The KTSC domain-containing protein from Sutterella posed a problem of mixed chemistry. Near its C terminus, a helix presented leucine, isoleucine and phenylalanine side chains for burial, while the rest of the site interspersed nonpolar groups with charges and exposed backbone. A binder had to cover the former without leaving the latter short of partners.

Target sequence: MKRIPIHRGGITSAGYDRTRRWLDVEFDTKRVLRAENVGSEIADRFLHSSAPHEYWKEEIEDVYTVREISAKESDEEKPAAKKSIDDLKRLFGDL

Starting nanobody sequence: QVQLQESGGGLVQAGGSLRLSCAKSGRGYIIEINGWFRQAPGKEREFVAAIEVADGAANYADSVKGRFTILRDKGMNTAYLQMNSLEPEDTAVYYCAAYMYDIRSGLSSPFWGQGTQVTVSS

All structures and binding effects were computed, and none was measured experimentally. Each mutant carried one swap in the binder and was compared with the template, the best design up to that point. Residues are numbered sequentially along each chain, without an antibody scheme.

## Tyr101 to Phe

Tyr101 in CDR3 hydrogen-bonded to the backbone of target Lys2 and Tyr16 and lay against Lys2, Ile4 and Leu47. The swap to Phe was predicted to weaken binding. Only the Ile4 contact survived, suggesting that the hydroxyl had both anchored and positioned the ring.

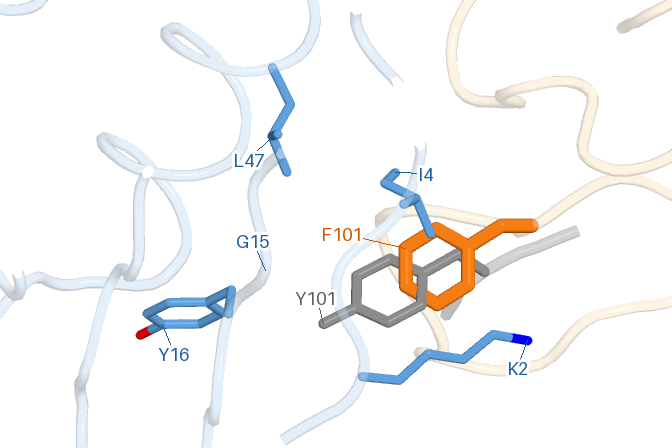
Tyr101 (gray) to Phe (orange), with target Lys2, Ile4, Tyr16 and Leu47 (blue). These views use one predicted model apiece and draw its polar contacts as dashes; only those that persist from model to model count as bonds in the text.

## Ile30 to Gln

Ile30 in CDR1 rested on target Ile4, Leu47 and His48. With Gln in its place, the modelled binder fell far short of the template. The pose shifted, and Gln30 hydrogen-bonded instead to target Tyr64 and the Gly39 backbone. An amide probably suited the original, largely nonpolar patch poorly.

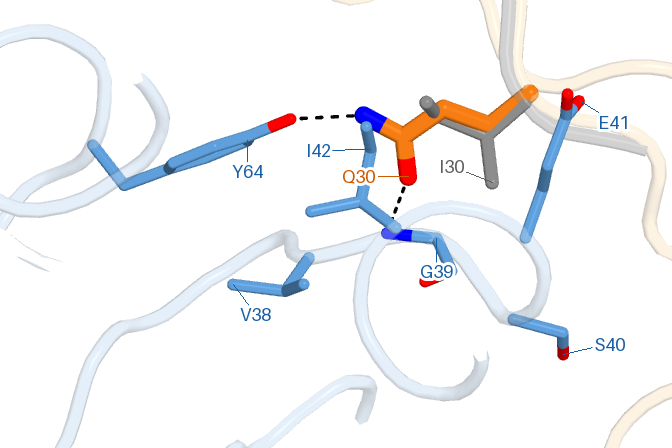
Ile30 to Gln near target Gly39, Ile42 and Tyr64, with the template overlaid on the new pose.

## Ile30 to His

His was next tried in place of the isoleucine touching target Ile4, Leu47 and His48. This mutant was predicted to bind far more loosely. The binder moved and His30 retained only Ile4, again pointing to a preference for aliphatic packing.

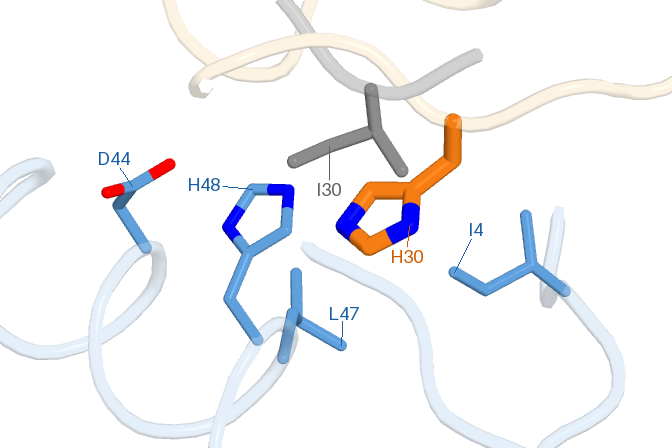
Ile30 to His, with target Ile4, Leu47 and His48.

## Ile103 to Tyr

Ile103 in CDR3 contacted target Ser40 and Asp44. Tyr here was computed to be strongly unfavorable. It reached target Tyr16 and Leu47 and hydrogen-bonded to Asp44, but binder Glu32 and Ala54 lost packing. Accommodating the ring may have cost more elsewhere than it gained locally.

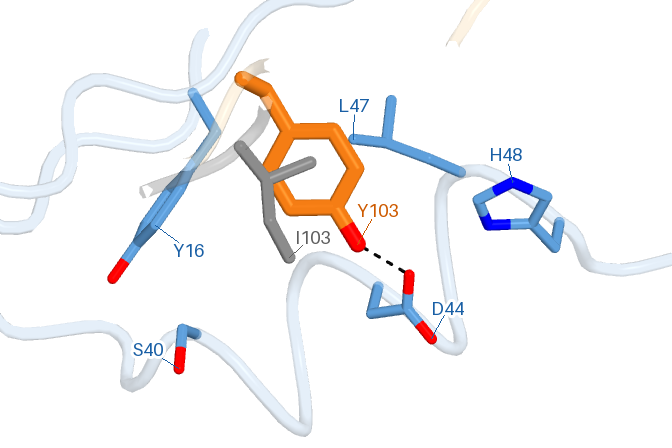
Ile103 to Tyr, with target Tyr16, Asp44 and Leu47.

## Ile103 to Pro

The same isoleucine, against target Ser40 and Asp44, was swapped for Pro. Predicted binding became much weaker. Pro103 held no lasting contact and the pose changed, perhaps because proline's constrained backbone distorted the loop.

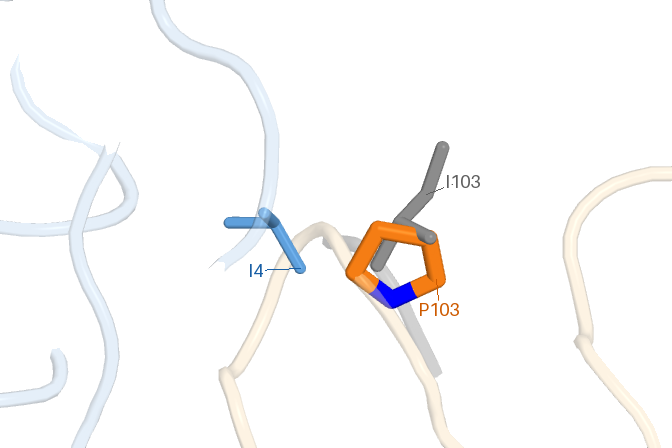
Ile103 to Pro near target Ile4, with the template overlaid on the new pose.

## Pro110 to Ser

Pro110 in CDR3 lay against target Phe92. With Ser in place, the binder roughly matched the template in prediction, and the swap was not kept. Ser110 preserved the packing, and both it and binder Trp112 hydrogen-bonded to the Phe92 backbone. Binder Asn59, however, released target Lys83 and Ile85, possibly cancelling the gain.

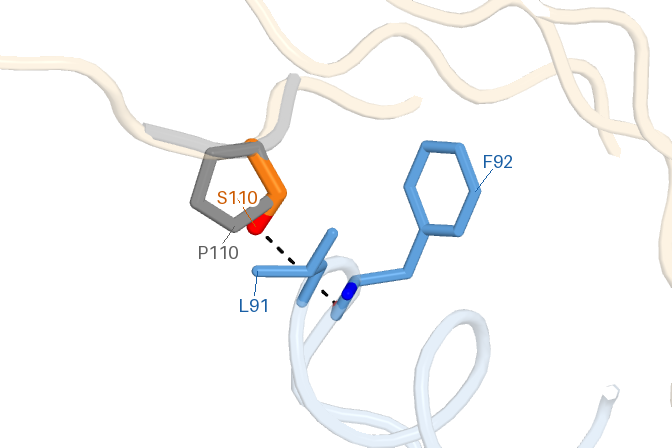
Pro110 to Ser, with target Leu91 and Phe92.

## Ala54 to Ile

Ala54 in CDR2 fitted against the target loop at Pro5, Ile6 and His7. The Ile mutant was expected to bind much more loosely. Despite its larger surface, Ile54 touched only Pro5, which suggested too little room for it.

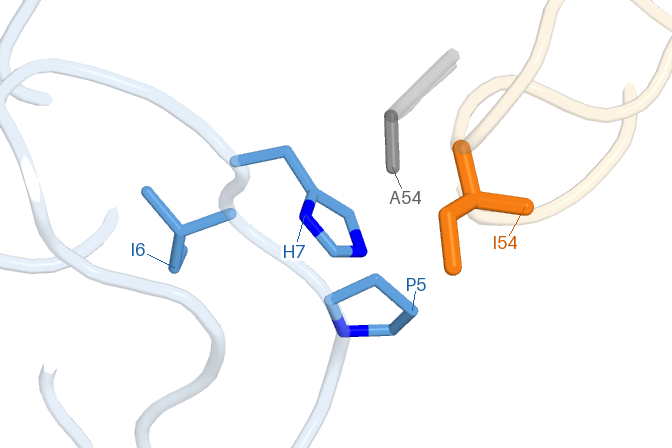
Ala54 to Ile, with target Pro5, Ile6 and His7.

## Tyr101 to Gln

Gln replaced the tyrosine that bridged the backbone of target Lys2 and Tyr16. The swap was highly unfavorable in the model. Gln101 found no stable partner, the pose shifted, and binder Tyr29 and Ile30 left target His48. Hydrogen-bonding capacity apparently did not suffice without the ring's reach and rigidity.

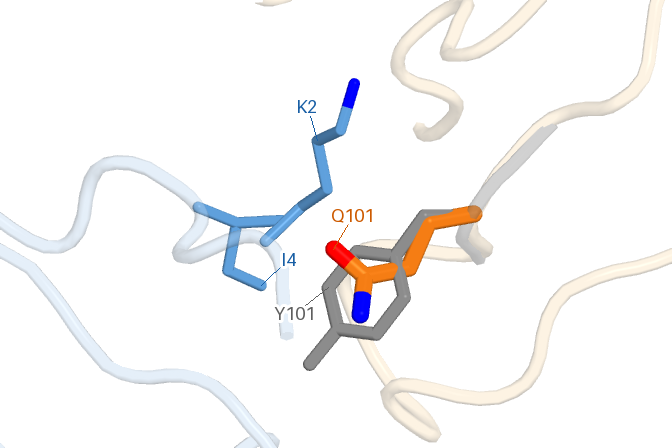
Tyr101 to Gln near target Lys2 and Ile4, with the template overlaid on the new pose.

## Gly28 to Asp

Gly28 in CDR1 only grazed target Asp44. On this prediction, Asp would make binding weaker. The two carboxylates lay close together, while binder Ile103 lost target Ser40 and binder Arg104 lost target Arg18. Repulsion may have contributed, although simply giving up glycine could also have been costly.

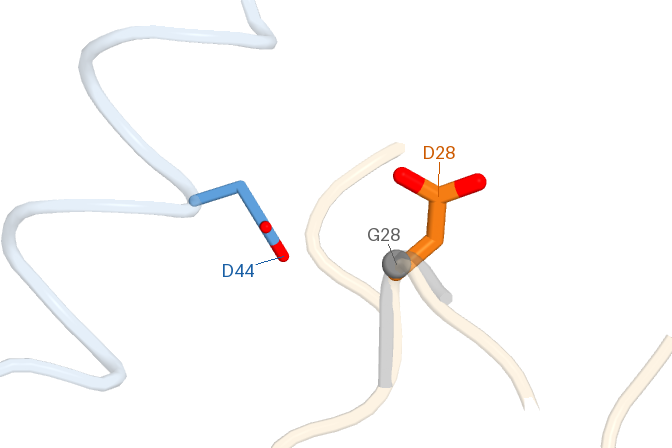
Gly28 to Asp, with target Asp44.

## Arg104 to Glu

Arg104 in CDR3 lay against target Arg18. With Glu in place, the modelled binder outperformed the template and replaced it. Glu104 kept the packing, formed a salt bridge with Arg18 and hydrogen-bonded to target Ser40. Exchanging like charges for opposite ones probably outweighed the loss of the bridge between binder Arg45 and target Asp94.

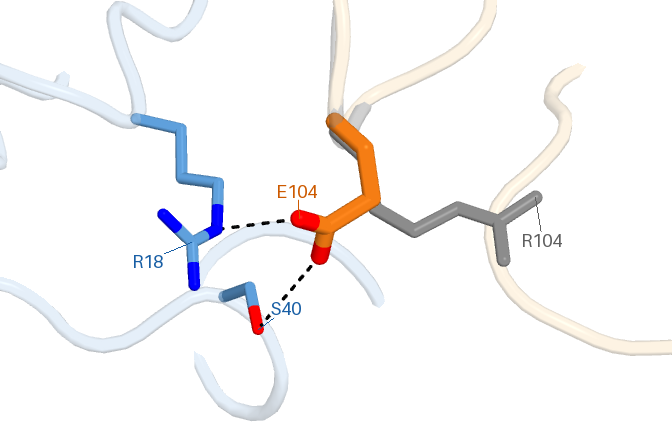
Arg104 to Glu, with target Arg18 and Ser40.

## Ile33 to Phe

Ile33 in CDR1 touched target Lys83, Leu88 and Phe92. Once Phe was introduced, predicted binding tightened, and this mutant, also carrying Glu104, became the template. The ring additionally reached target Leu91, plausibly covering the hydrophobic helix more fully. Binder Gly28 gained a backbone hydrogen bond to target Asp44 and binder Arg45 regained its salt bridge, though binder Glu52 lost one with target Lys83.

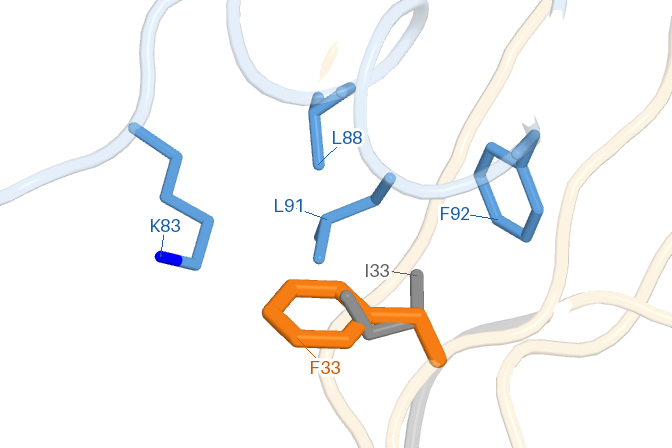
Ile33 to Phe, with target Lys83, Leu88, Leu91 and Phe92.

## Glu32 to Phe

Glu32 in CDR1 formed a salt bridge with target Lys2 and touched Ile4. Phe was predicted to be strongly unfavorable. The complex could not be placed reliably, so loss of the charge pair remained only a plausible cause.

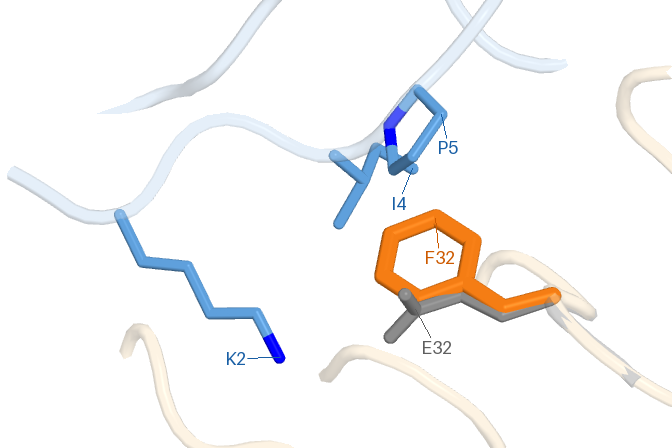
Glu32 to Phe overlaid on the template's pose, with target Lys2, Ile4 and Pro5.

## Tyr101 to Arg

Tyr101, still bonded to the backbone of target Lys2 and Tyr16, was swapped for Arg. Computed binding was far weaker. No trustworthy pose emerged, but a flexible cation beside Lys2 would seem a poor substitute for the phenol ring.

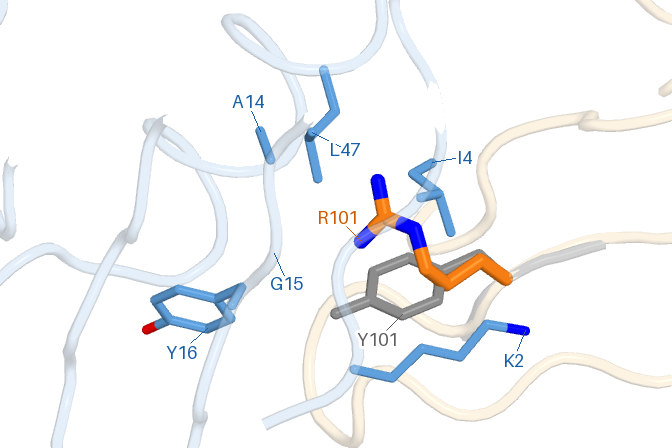
Tyr101 to Arg overlaid on the template's pose, with target Lys2, Ile4, Tyr16 and Leu47.

## Ser108 to Asn

Ser108 in CDR3 hydrogen-bonded to target Lys2. With Asn in place, the binder was predicted to underperform the template. The hydrogen bond persisted, but Lys2 lost its salt bridge to binder Glu32 and its packing with binder Tyr101. The longer side chain may have disturbed this shared arrangement.

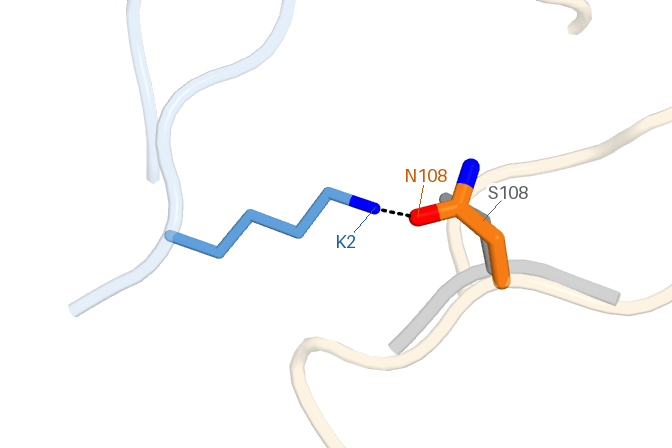
Ser108 to Asn, with target Lys2.

## Gly28 to His

Gly28 now hydrogen-bonded through its backbone to target Asp44. The His mutant bound more loosely in the model. His28 lacked that bond and merely brushed target Ser40 and Asp44, suggesting that the loop relied on glycine's small size or conformational freedom.

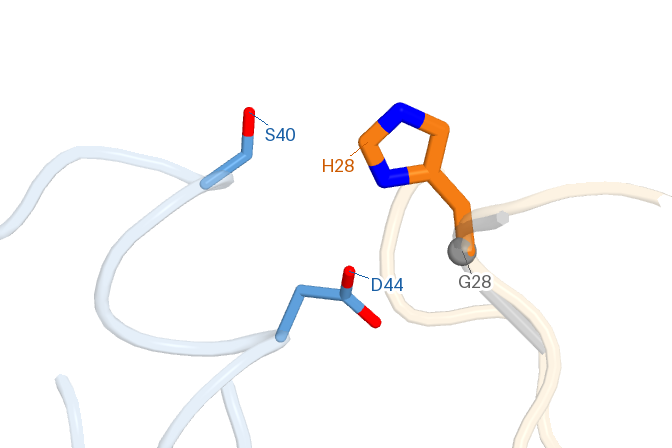
Gly28 to His, with target Ser40 and Asp44.

## Ala54 to Trp

In this template, Ala54 touched target Pro5 and Ile6. Trp was computed to be highly unfavorable. It contacted Pro5 and His7, while binder Lys24 and Gly28 lost their hydrogen bonds to target His48 and Asp44, respectively. Its bulk probably disturbed the binder's seating.

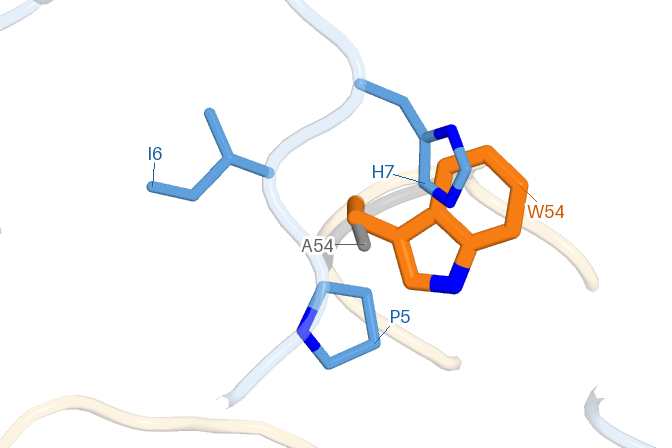
Ala54 to Trp, with target Pro5, Ile6 and His7.

## Tyr99 to His

Tyr99 in CDR3 rested on target Leu91 and Phe92. The prediction for His was much weaker binding. Both contacts remained and, despite some repacking elsewhere in CDR3, the size of the loss was not clearly explained. A smaller, more polar ring may have covered the helix less well.

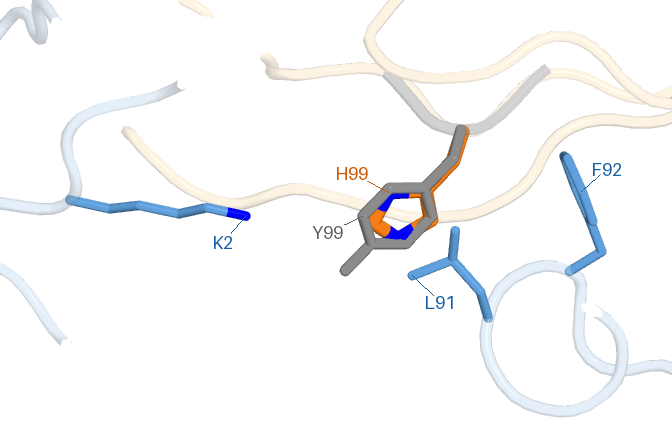
Tyr99 to His, with target Lys2, Leu91 and Phe92.

## Ala54 to Thr

Thr replaced the alanine beside target Pro5 and Ile6. The modelled binder fell far below the template. Thr54 kept both partners, so local contacts offered little explanation, although binder Tyr101 lost target Leu47. Even modest branching may have been too much here.

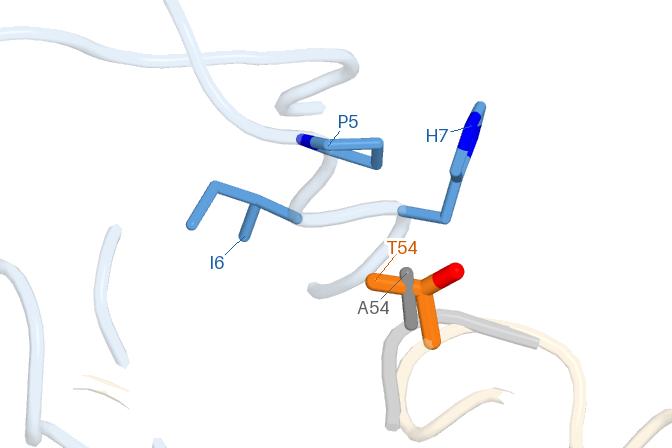
Ala54 to Thr, with target Pro5, Ile6 and His7.

## Gly28 to Ala

Ala added a methyl group to Gly28, whose backbone bonded to target Asp44. The mutant was predicted to bind more loosely. Ala28 made no persistent contact, consistent with a loop geometry that favored glycine.

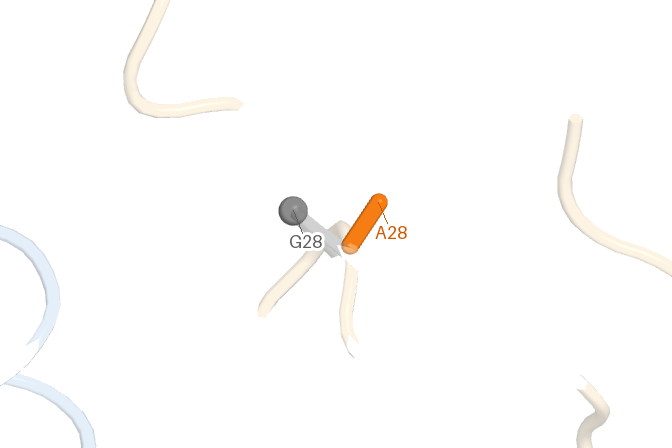
Gly28 to Ala, with the template overlaid on the new pose and no target residue near enough to draw.

## The resulting design

The best design combined Arg104 to Glu with Ile33 to Phe. It was predicted to bind far better than the starting nanobody, and its interface was modelled with confidence.

Final sequence: QVQLQESGGGLVQAGGSLRLSCAKSGRGYIIEFNGWFRQAPGKEREFVAAIEVADGAANYADSVKGRFTILRDKGMNTAYLQMNSLEPEDTAVYYCAAYMYDIESGLSSPFWGQGTQVTVSS

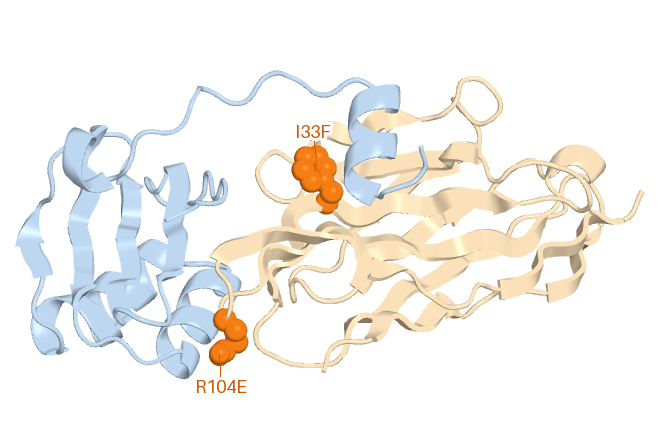
The final complex, with the target pale blue, the binder pale orange, and binder Phe33 and Glu104 as orange spheres.

The predictions favored broad aromatic cover of the target helix bearing Leu88, Leu91 and Phe92. Binder Phe33 and Tyr99 supplied it, alongside the untested framework residues Phe37, Phe47 and Trp112. They also favored acidic partners for the target's Lys2 and Arg18, provided by binder Glu32 and Glu104. On the binder, position 101 called for both the ring and the hydroxyl of tyrosine, positions 30 and 103 for aliphatic isoleucine, and position 108 for a short hydrogen-bonding group. Position 110 accepted either Pro or Ser.

The changes to avoid, among those modelled, were adding a side chain at binder Gly28, enlarging Ala54, making Ile30 or Tyr99 more polar, and putting Tyr or Pro at position 103. New local contacts were no assurance of better predicted binding when established ones were lost elsewhere.